Student: What is this target? Its sequence is the first of the two I have, and the second is the nanobody we start from.
Target: MPWTLIYSPRAFHQIRDLPEATRKRVLEKLEGLADKPLLHLRKLKDSPLYSFRTGDYRVLCALSTKKLIICVVKIGHRKNVYKDI
Starting nanobody: EVQLLESGGGLVQAGDSLRLSCAASGRTLGLAVMGWFRQAPGKEREFVAAIGLALGRTYYADSVKGRFTISRDNAKNTVYLQMNSLKPEDTAIYYCAAIDLSRPTVPGEEEYYLYWGQGTQVTVSS

Modelled complex:
């Protein structure tokens, strides 16, 4: 059963503002997570969030294993993405 | 805002094939899924097929599996529904629809589709 992707309003805005090549890679990796997200995500230290990387960018997600939901919370450059979490 | 334009509907005989097209225009960069729904006379609109726009993962209603194929051409912002082995039961208005990233990506659930075409009639005679 594939997991459902949802996007926070912030993540939705951030994805639309990415450079085209980066946006394509991010969306492809997100669609590819749907079957087994825990194989492809890294749990963050001292946070309930998970992440994956593509180049200098990081994508932060929350997971509900009970509801099979991947919530994309935030996307940003590795230098900035962990602020305010 | 996104506009969806269907084409390819018509009148055919049972056993024939048709190919529907749906071209998306406008703010298409935020689209996650495009798909097809249909509404037969006197019935509620039902899911037919959908395709994910990033990797091309496909989804089908059980009633059309093996007969219909959804595909995409991202360069043209267009999806296609190849309908083979058509039956009178496939007679309906076929609607193109799309989910953008502001909604949960649930390809089989009509309530999450924000953008809809005006529909194209498919009629399959005996």
């Amino acid at each position: 059963m594939p997991w459902t992707l949802i996007y926070s309003p912030r993540a939705f805005h951030q994805i639309r503002d990415l450079p085209e090549a980066t946006r394509k890679r991010v969306l492809e990796k997100l669609e590819g997570l749907a079957d087994k997200p825990l194989l492809h995500l890294r749990k963050l230290k001292d946070s309930p969030l998970y992440s994956f990387r593509t180049g200098d960018y990081r994508v932060l997600c929350a997971l509900s294993t009970k509801k099979l939901i991947i919530c994309v919370v935030k996307i940003g450059h590795r230098k900035n993405v962990y602020k305010d979490i | 805002e996104v506009q969806l334009l269907e084409s390819g509907g018509g009148l055919v005989q049972a056993g024939d094939s048709l190919r529907l097209s749906c071209a998306a225009s406008g703010r298409t960069l935020g689209l996650a899924v495009m798909g097809w729904f249909r509404q037969a006379p006197g019935k509620e609109r039902e899911f037919v097929a959908a395709i994910g726009l990033a990797l091309g993962r496909t989804y089908y209603a059980d009633s059309v599996k093996g007969r219909f194929t959804i595909s995409r051409d991202n360069a043209k912002n267009t999806v296609y529904l190849q309908m083979n082995s058509l039956k009178p039961e496939d007679t309906a208005i076929y609607y193109c629809a799309a989910i953008d990233l502001s909604r949960p990506t649930v390809p089989g659930e009509e309530e999450y589709y924000l953008y809809w075409g005006q529909g194209t009639q498919v009629t399959v005679s005996s």

Tutor: It is a toxin of the RelE/ParE family from Methanoregulaceae, the toxin half of a toxin-antitoxin pair, and the sequence may be only one domain of it. Numbering simply runs along each chain as shown. Everything we discuss, structures and outcomes alike, is computed by a structure prediction model, and no experiment has tested it.

Student: What does the site look like?

Tutor: It combines a strand, T4 to Y7, with helical residues between F12 and G32, plus D35 in a loop. I6, Y7, F12, I15 and L27 offer greasy surface. Around them lie basic R16 and R23, and acidic E20, E28, E31 and D35. In the starting model, the nanobody's CDR3 covers the strand and the greasy patch, CDR2 lies along E28 and E31, and CDR1 sits near R16 and R23.

Student: Take G52->A + L55->T + T105->Q. In the nanobody's CDR2, G52 just grazes the target's E31, while L55 rests on E28 and E31 and gives E31 a backbone H-bond. In CDR3, T105 pairs backbone to backbone with L5. How's predicted binding affected?

Tutor: It isn't, really; the prediction is about level, and the reference stays as it was. T55 loses E28 but keeps its backbone H-bond to E31 and adds another H-bond there. Q105 keeps the pairing and also touches L5. Perhaps the polar gain at E31 offsets the lost leucine contact.

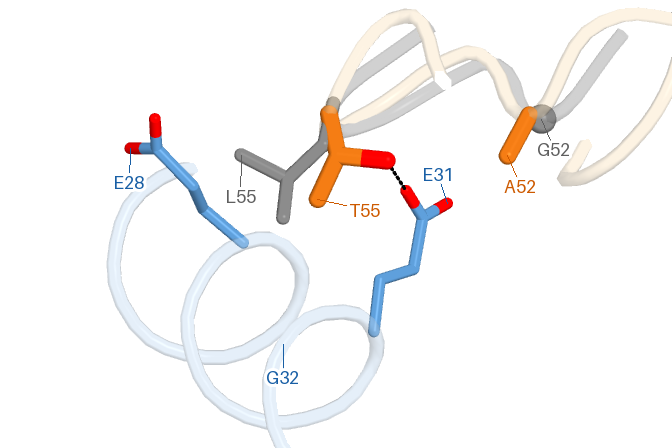
Close-up of L55->T and G52->A, with the old side chains gray, the new ones orange and the target's E28, E31 and G32 blue. Here and below, any dashes link polar atoms that lie close in one sampled model; the description keeps to bonds found in a majority of the models.

Student: Next is R57->K + L101->M. R57, in CDR2, forms a salt bridge with the target's D35 and a backbone H-bond to E31. L101, in CDR3, nestles among Y7, F12, I15 and L27. Is it true that this mutant would leave predicted binding unaffected?

Tutor: No, predicted binding would drop, and by a lot. The reference is kept. The model can't place this mutant reliably, so there are no new contacts to read. Methionine is longer and more flexible than leucine, so it may suit the greasy pocket less well, but the two mutations aren't separated here.

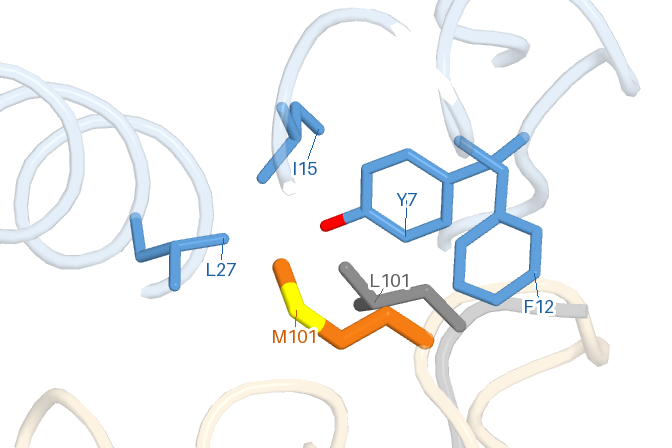
Close-up of L101->M, laid onto the earlier design's pose, with the target's Y7, F12, I15 and L27.

Student: What about S102->G + R103->Y + T105->S, all in CDR3? S102 sits against the target's F12, R103 has only a light touch on L5, and T105 holds the backbone pairing with L5. Is the interaction with the target likely to be reinforced?

Tutor: No, it's likely undermined, with a large predicted loss, so the reference doesn't change. Again the model finds no dependable placement. Glycine makes a backbone more flexible, which may loosen this loop, but any of the three could be to blame.

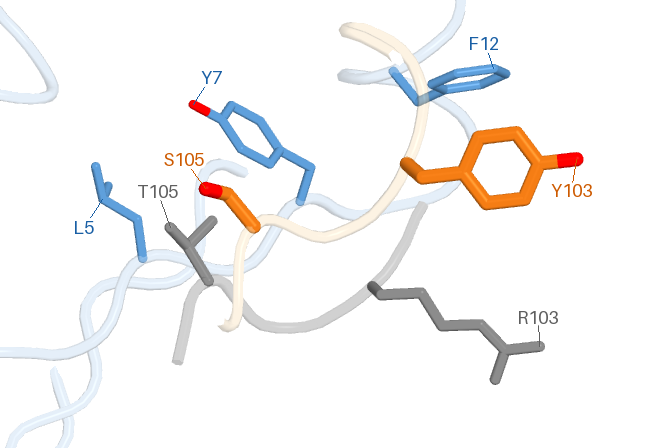
Close-up of T105->S and R103->Y, with the target's L5, Y7 and F12.

Student: Now L53->A + L55->Y in CDR2. L53 only brushes the target's E31; L55 has its contacts with E28 and E31 and the backbone H-bond to E31. Does the pair improve predicted binding to the target?

Tutor: No, it makes predicted binding worse, and we stay with the reference. The modelled position of the nanobody becomes uncertain, so the new contacts can't be described. Tyrosine is bulkier than leucine and may crowd the space beside E28 and E31. Still, the loss can't be pinned on either mutation.

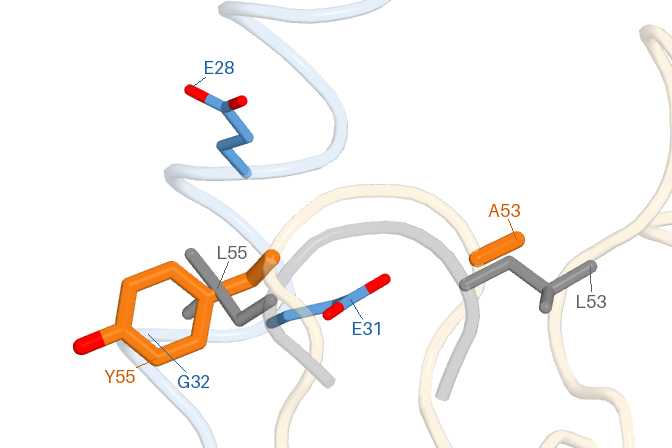
Close-up of L55->Y and L53->A, with the target's E28, E31 and G32.

Student: Then R27->P + L53->W. R27, in CDR1, holds its positive charge close to the target's R16, and L53 brushes E31. Is the pair likely to strengthen predicted binding?

Tutor: Yes, likely; the prediction is plainly better, and this mutant becomes the reference. P27 has no steady contact with the target, and W53 still only brushes E31. A54 even loses its side-chain contact with E31. Removing a positive charge from beside R16 probably relieves some repulsion, though the tryptophan may share the credit.

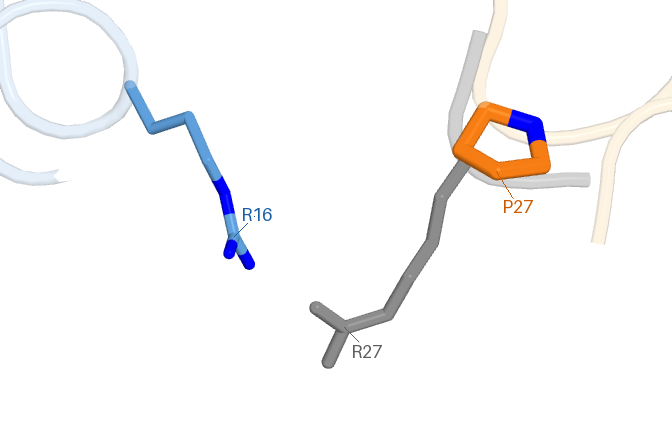
Close-up of R27->P, with the target's R16.

Student: E109->D, then. E109 is in CDR3 but has no steady contact with the target. How's predicted binding affected?

Tutor: Negatively. This mutant is predicted to be worse, and the reference stands. D109 has no steady contact either, so the contacts don't explain the drop. The charge is the same and only the side chain is shorter.

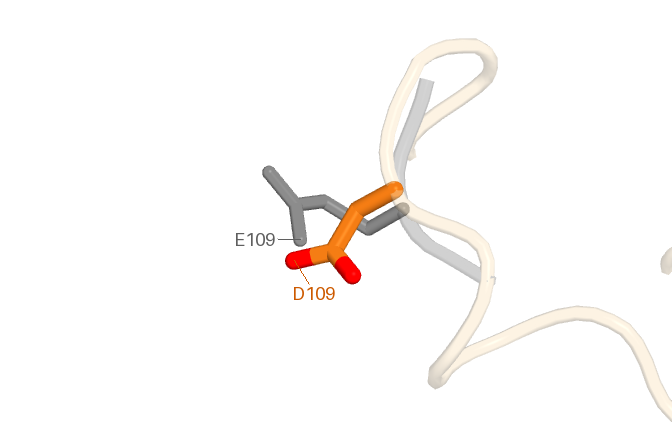
Close-up of E109->D, where no target residue is near enough to be drawn.

Student: Consider G52->H. G52 is the CDR2 glycine that grazes the target's E31. Is it true that this mutation would leave predicted binding unaffected?

Tutor: No, predicted binding would drop sharply, and the reference remains. The model loses its grip on how the nanobody sits. This is a single mutation, so the histidine itself is responsible in the prediction. It is far larger than glycine, and there may be no room for it next to E31.

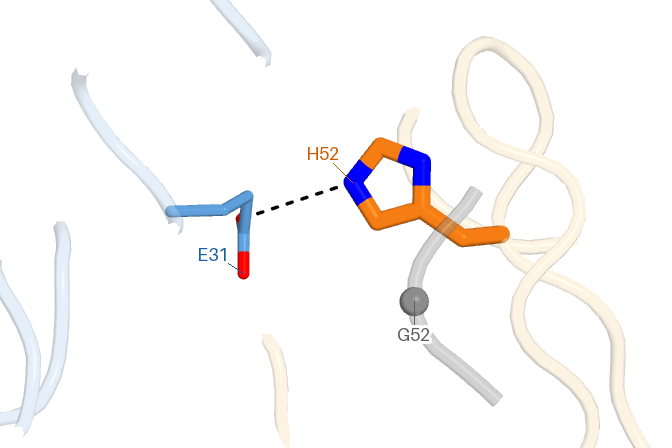
Close-up of G52->H, with the target's E31.

Student: And R103->K in CDR3, where R103 lightly touches the target's L5? Is the interaction with the target likely to be reinforced?

Tutor: No, it's likely left as is; the prediction is about even, and the reference isn't replaced. K103 has the same light touch on L5. Both side chains are long and positively charged, so a similar result makes sense.

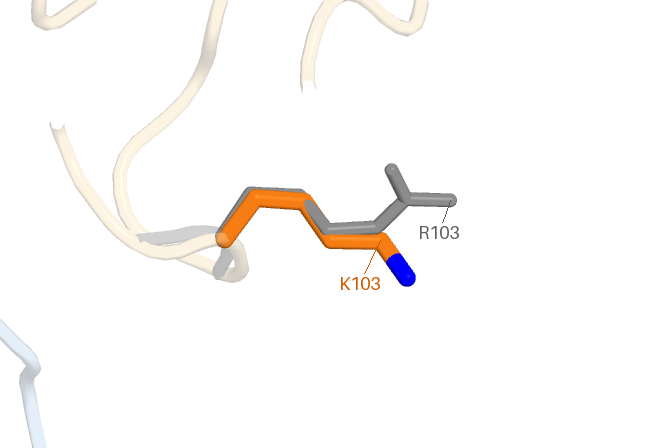
Close-up of R103->K, where no target residue is near enough to be drawn.

Student: Let's turn to G30->L. G30 is in CDR1 and makes no steady contact with the target. Does the mutation improve predicted binding?

Tutor: Yes, by a large margin in the prediction, and this mutant is the new reference. L30 now lies against the target's F12 and R16, where the glycine had nothing to offer. The likely reason is that a greasy side chain covers part of F12's aromatic surface. As the only mutation here, it earns the predicted gain by itself.

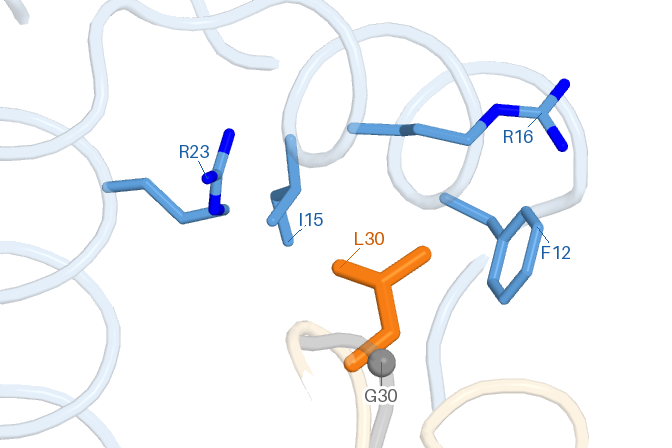
Close-up of G30->L, with the target's F12, I15, R16 and R23.

Student: Next, W53->H. W53 is the CDR2 tryptophan that came in with R27->P, and it brushes the target's E31. Is this likely to strengthen predicted binding?

Tutor: No, it probably weakens it. The prediction is worse, and the reference keeps its tryptophan. H53 brushes E31 in the same way, so the contacts don't account for the difference. Histidine is smaller and more polar, but how that matters here isn't visible.

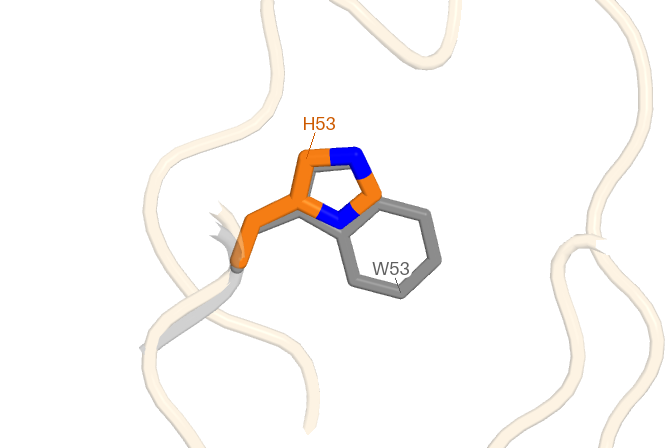
Close-up of W53->H, where no target residue is near enough to be drawn.

Student: What of L29->D + G52->S + R103->K? L29, in CDR1, leans on the target's R23. G52 grazes E31, and R103 touches L5 lightly. How's predicted binding affected?

Tutor: Positively. The prediction is plainly better, and this mutant becomes the reference. D29 forms a salt bridge with R23, though it also sits near E20, which has the same charge. S52 makes an H-bond to E31, A54 gains contact with E31, and L55 gains contact with E28. In exchange, the backbone H-bonds from A54, G56 and R57 to E31 disappear. Pairing opposite charges at R23 probably helps, but D29 and S52 arrive together. R103->K made little difference by itself earlier.

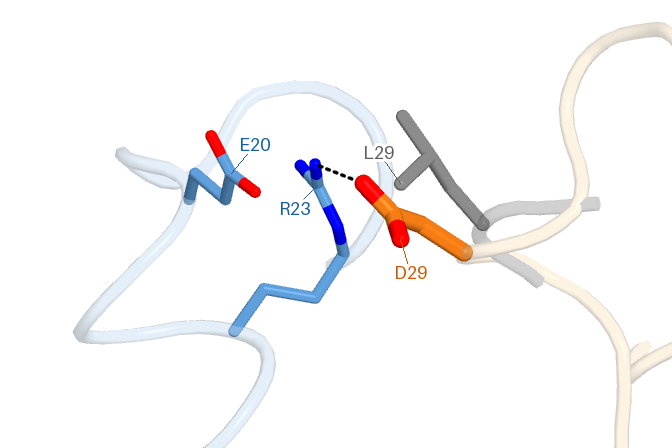
Close-up of L29->D, with the target's E20 and R23.

Student: Now D29->L + S52->H. D29 has its salt bridge with the target's R23, and S52 its H-bond to E31. Is it true that predicted binding would be unaffected?

Tutor: No, predicted binding would drop a great deal, so the reference holds. The nanobody's placement is no longer dependable in the model. Histidine at 52 was already damaging as a lone mutation, and its size may be the problem again. Losing the charge at 29 could add to it, but this mutant can't show that.

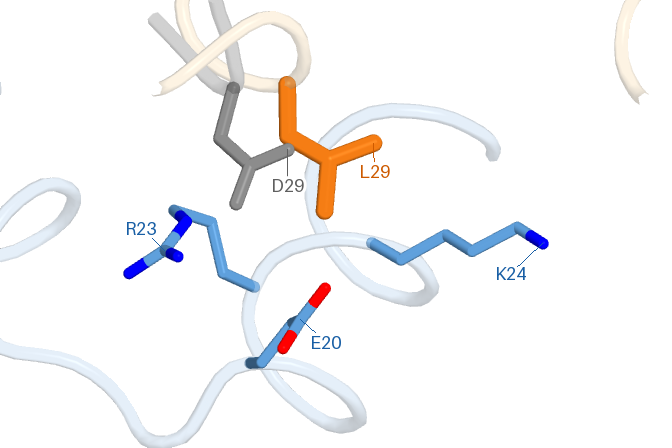
Close-up of D29->L, with the target's E20, R23 and K24.

Student: How about D29->S + A54->R + L55->V? D29 pairs with the target's R23. In CDR2, A54 touches L27, E28 and E31, while L55 contacts E28 and E31 and has a backbone H-bond to E31. Is the interaction likely to be reinforced?

Tutor: No, likely undermined; it's predicted to be worse, and the reference is unchanged. R54 keeps its neighbours and gains a salt bridge with E31. However, S29 only skims R23 and L27, V55 keeps just its contact with E31, and S52 loses its H-bond. R57 newly touches P2, and T105's side chain bonds to L5's backbone. Perhaps the new salt bridge doesn't make up for the one lost at R23, though the three changes can't be untangled.

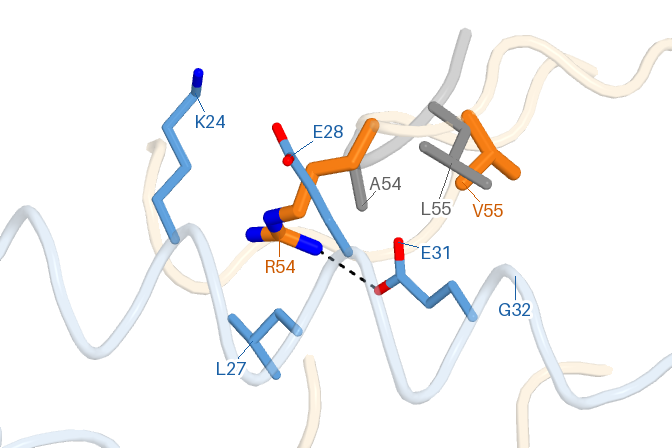
Close-up of A54->R and L55->V, with the target's K24, L27, E28, E31 and G32.

Student: Then A54->L + L101->V. A54 touches the target's L27, E28 and E31, and L101 sits among Y7, F12, I15 and L27. Does this improve predicted binding?

Tutor: No, it makes predicted binding far worse, and the reference stays. V101 still reaches Y7 and F12 but no longer I15 or L27. L54 touches L27 and E28 and gives E31 a backbone H-bond. T105 gains contacts with L5, while D29 no longer rests against R23 and L55 loses E28. Valine is shorter than leucine and probably fills the pocket less, but A54->L may contribute to the loss.

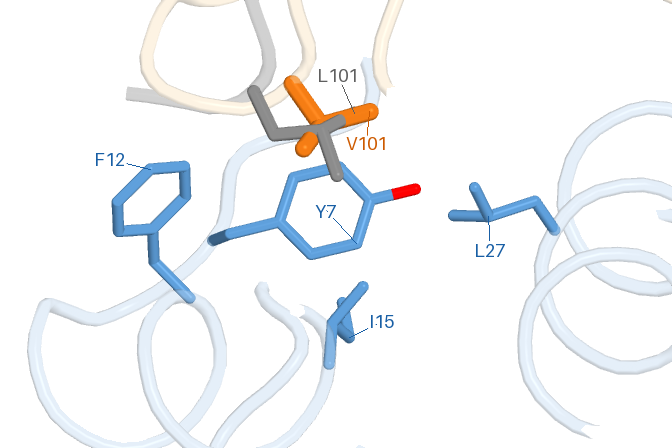
Close-up of L101->V, with the target's Y7, F12, I15 and L27.

Student: L55->Y + R57->L + L101->P comes next. L55 sits on the target's E28 and E31 with a backbone H-bond to E31, R57 has its salt bridge with D35, and L101 fills the greasy pocket. Is this mutant likely to strengthen predicted binding?

Tutor: No, it probably weakens it, and severely. The reference survives. No trustworthy arrangement emerges from the model. Leucine has no charge with which to answer D35, which may be one cause among several, since all three positions touch the target.

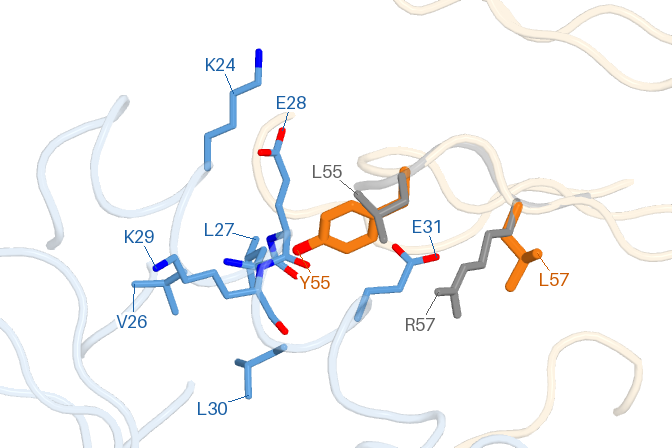
Close-up of L55->Y and R57->L, laid onto the earlier design's pose, with the target's K24, V26, L27, E28, K29, L30 and E31.

Student: Consider S52->G + T105->Q. S52 has its H-bond to the target's E31, and T105 its backbone pairing with L5. How's predicted binding affected?

Tutor: Negatively, and by a lot in the prediction; we keep the reference. G52 merely grazes E31. Q105 keeps the pairing and touches L5, and the backbone H-bonds from A54, G56 and R57 to E31 come back. D29, however, no longer rests against R23. The lost serine H-bond may matter, but the contacts don't explain so large a drop.

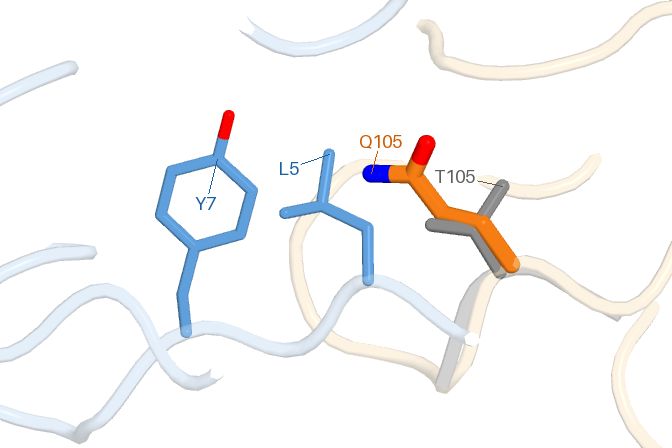
Close-up of T105->Q, with the target's L5 and Y7.

Student: What about L30->I? L30 lies against the target's F12 and R16. Is it true that predicted binding would be unaffected?

Tutor: Yes, essentially unaffected, so the reference isn't replaced. I30 touches the same two residues, although A54 loses its contact with E31 and D29 moves away from E20. Isoleucine is as greasy as leucine and about the same size, which probably explains the near-tie.

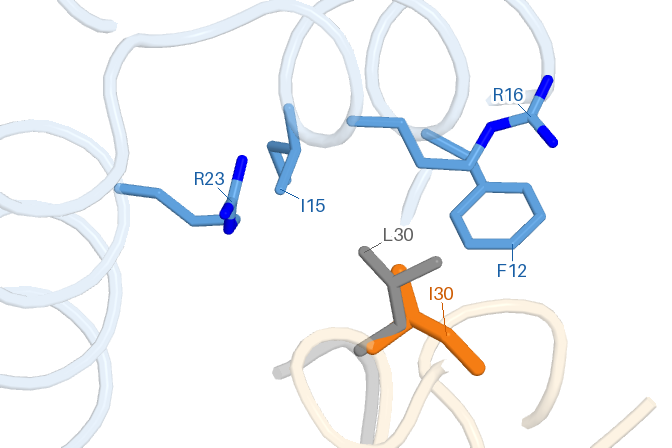
Close-up of L30->I, with the target's F12, I15, R16 and R23.

Student: And A54->Y, where A54 touches the target's L27, E28 and E31? Is the interaction likely to be reinforced?

Tutor: No, likely left as is; the prediction is roughly equal, and the reference stays put. Y54 touches K24, L27 and E28, and trades its side-chain contact with E31 for a backbone H-bond. R57's side chain also bonds to E31's backbone. The gains and losses seem to cancel.

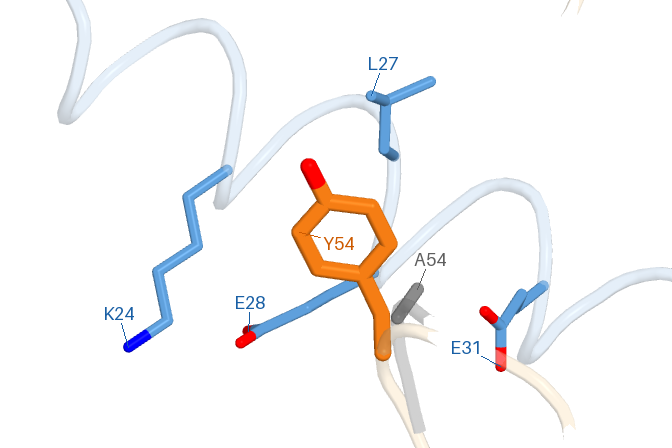
Close-up of A54->Y, with the target's K24, L27, E28 and E31.

Student: Now S52->K + S102->F + T105->D. S52 has its H-bond to the target's E31, S102 sits against F12, and T105 pairs with L5's backbone. Does this improve predicted binding?

Tutor: No, it makes predicted binding far worse, and the reference is kept. The model can't say with any confidence where the nanobody goes. Lysine's charge is opposite to E31's, yet that doesn't rescue the mutant. Bulk at 52 or 102 may be the obstacle, but nothing here singles out one mutation.

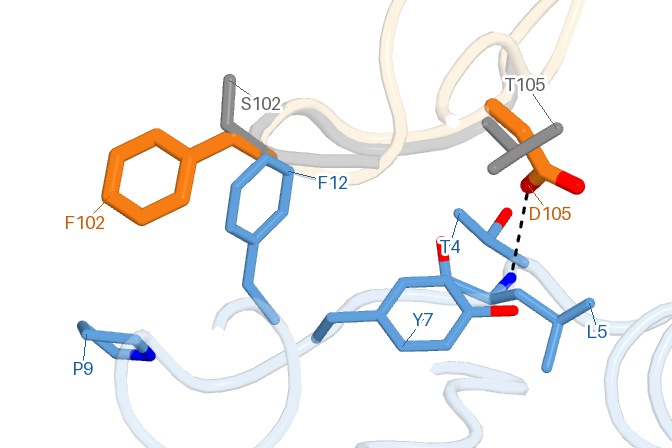
Close-up of T105->D and S102->F, with the target's T4, L5, Y7, P9 and F12.

Student: So which design comes out best overall?

Tutor: The mutant that brought in D29, S52 and K103, on top of P27, W53 and L30. It is predicted to be far better than the starting nanobody, with a confidently modelled interface.
Best design: EVQLLESGGGLVQAGDSLRLSCAASGPTDLLAVMGWFRQAPGKEREFVAAISWALGRTYYADSVKGRFTISRDNAKNTVYLQMNSLKPEDTAIYYCAAIDLSKPTVPGEEEYYLYWGQGTQVTVSS

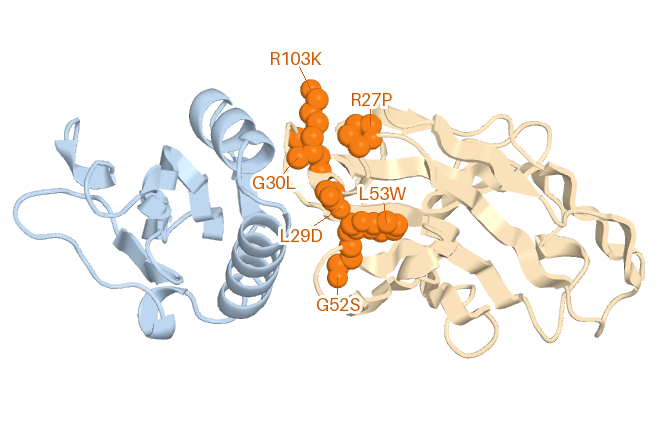
The whole complex, with the target pale blue, the nanobody pale orange and the side chains that differ from the start shown as orange spheres.

Student: What does this target want from a binder, then?

Tutor: The predictions favor a greasy side chain at 30, leucine or isoleucine, against the target's F12 and R16; that is the clearest lesson, since G30->L was tried alone. They also favor leucine at 101, among Y7, F12, I15 and L27. Methionine, valine and proline there all came with large predicted losses, though always alongside other mutations.

Student: And the charged and polar positions?

Tutor: An acid at 29 suits R23, and R57 suits D35, but both rest on combined mutations. At 52, something small is favored near E31. Histidine fails alone, and lysine fails in company. Serine is in the best design, while going back to glycine was costly only together with T105->Q. At 55, leucine looks safest: threonine was tolerated in one mixture, while tyrosine and valine appeared only in losing ones. Position 54 is more forgiving, since tyrosine matches alanine there.

Student: Anything to avoid or leave alone?

Tutor: Avoid a positive charge at 27 beside R16, with the caution that R27->P came with L53->W. Keep W53 rather than histidine, and E109 rather than aspartate, even though the contacts don't say why. Keep S102 by F12 and T105's backbone pairing with L5, since changes there never brought a predicted gain. Lysine and arginine look interchangeable at 103. In short, the predictions favor greasy contacts over F12 and its neighbours, opposite charges at R23 and D35, and little bulk at 52 beside E31.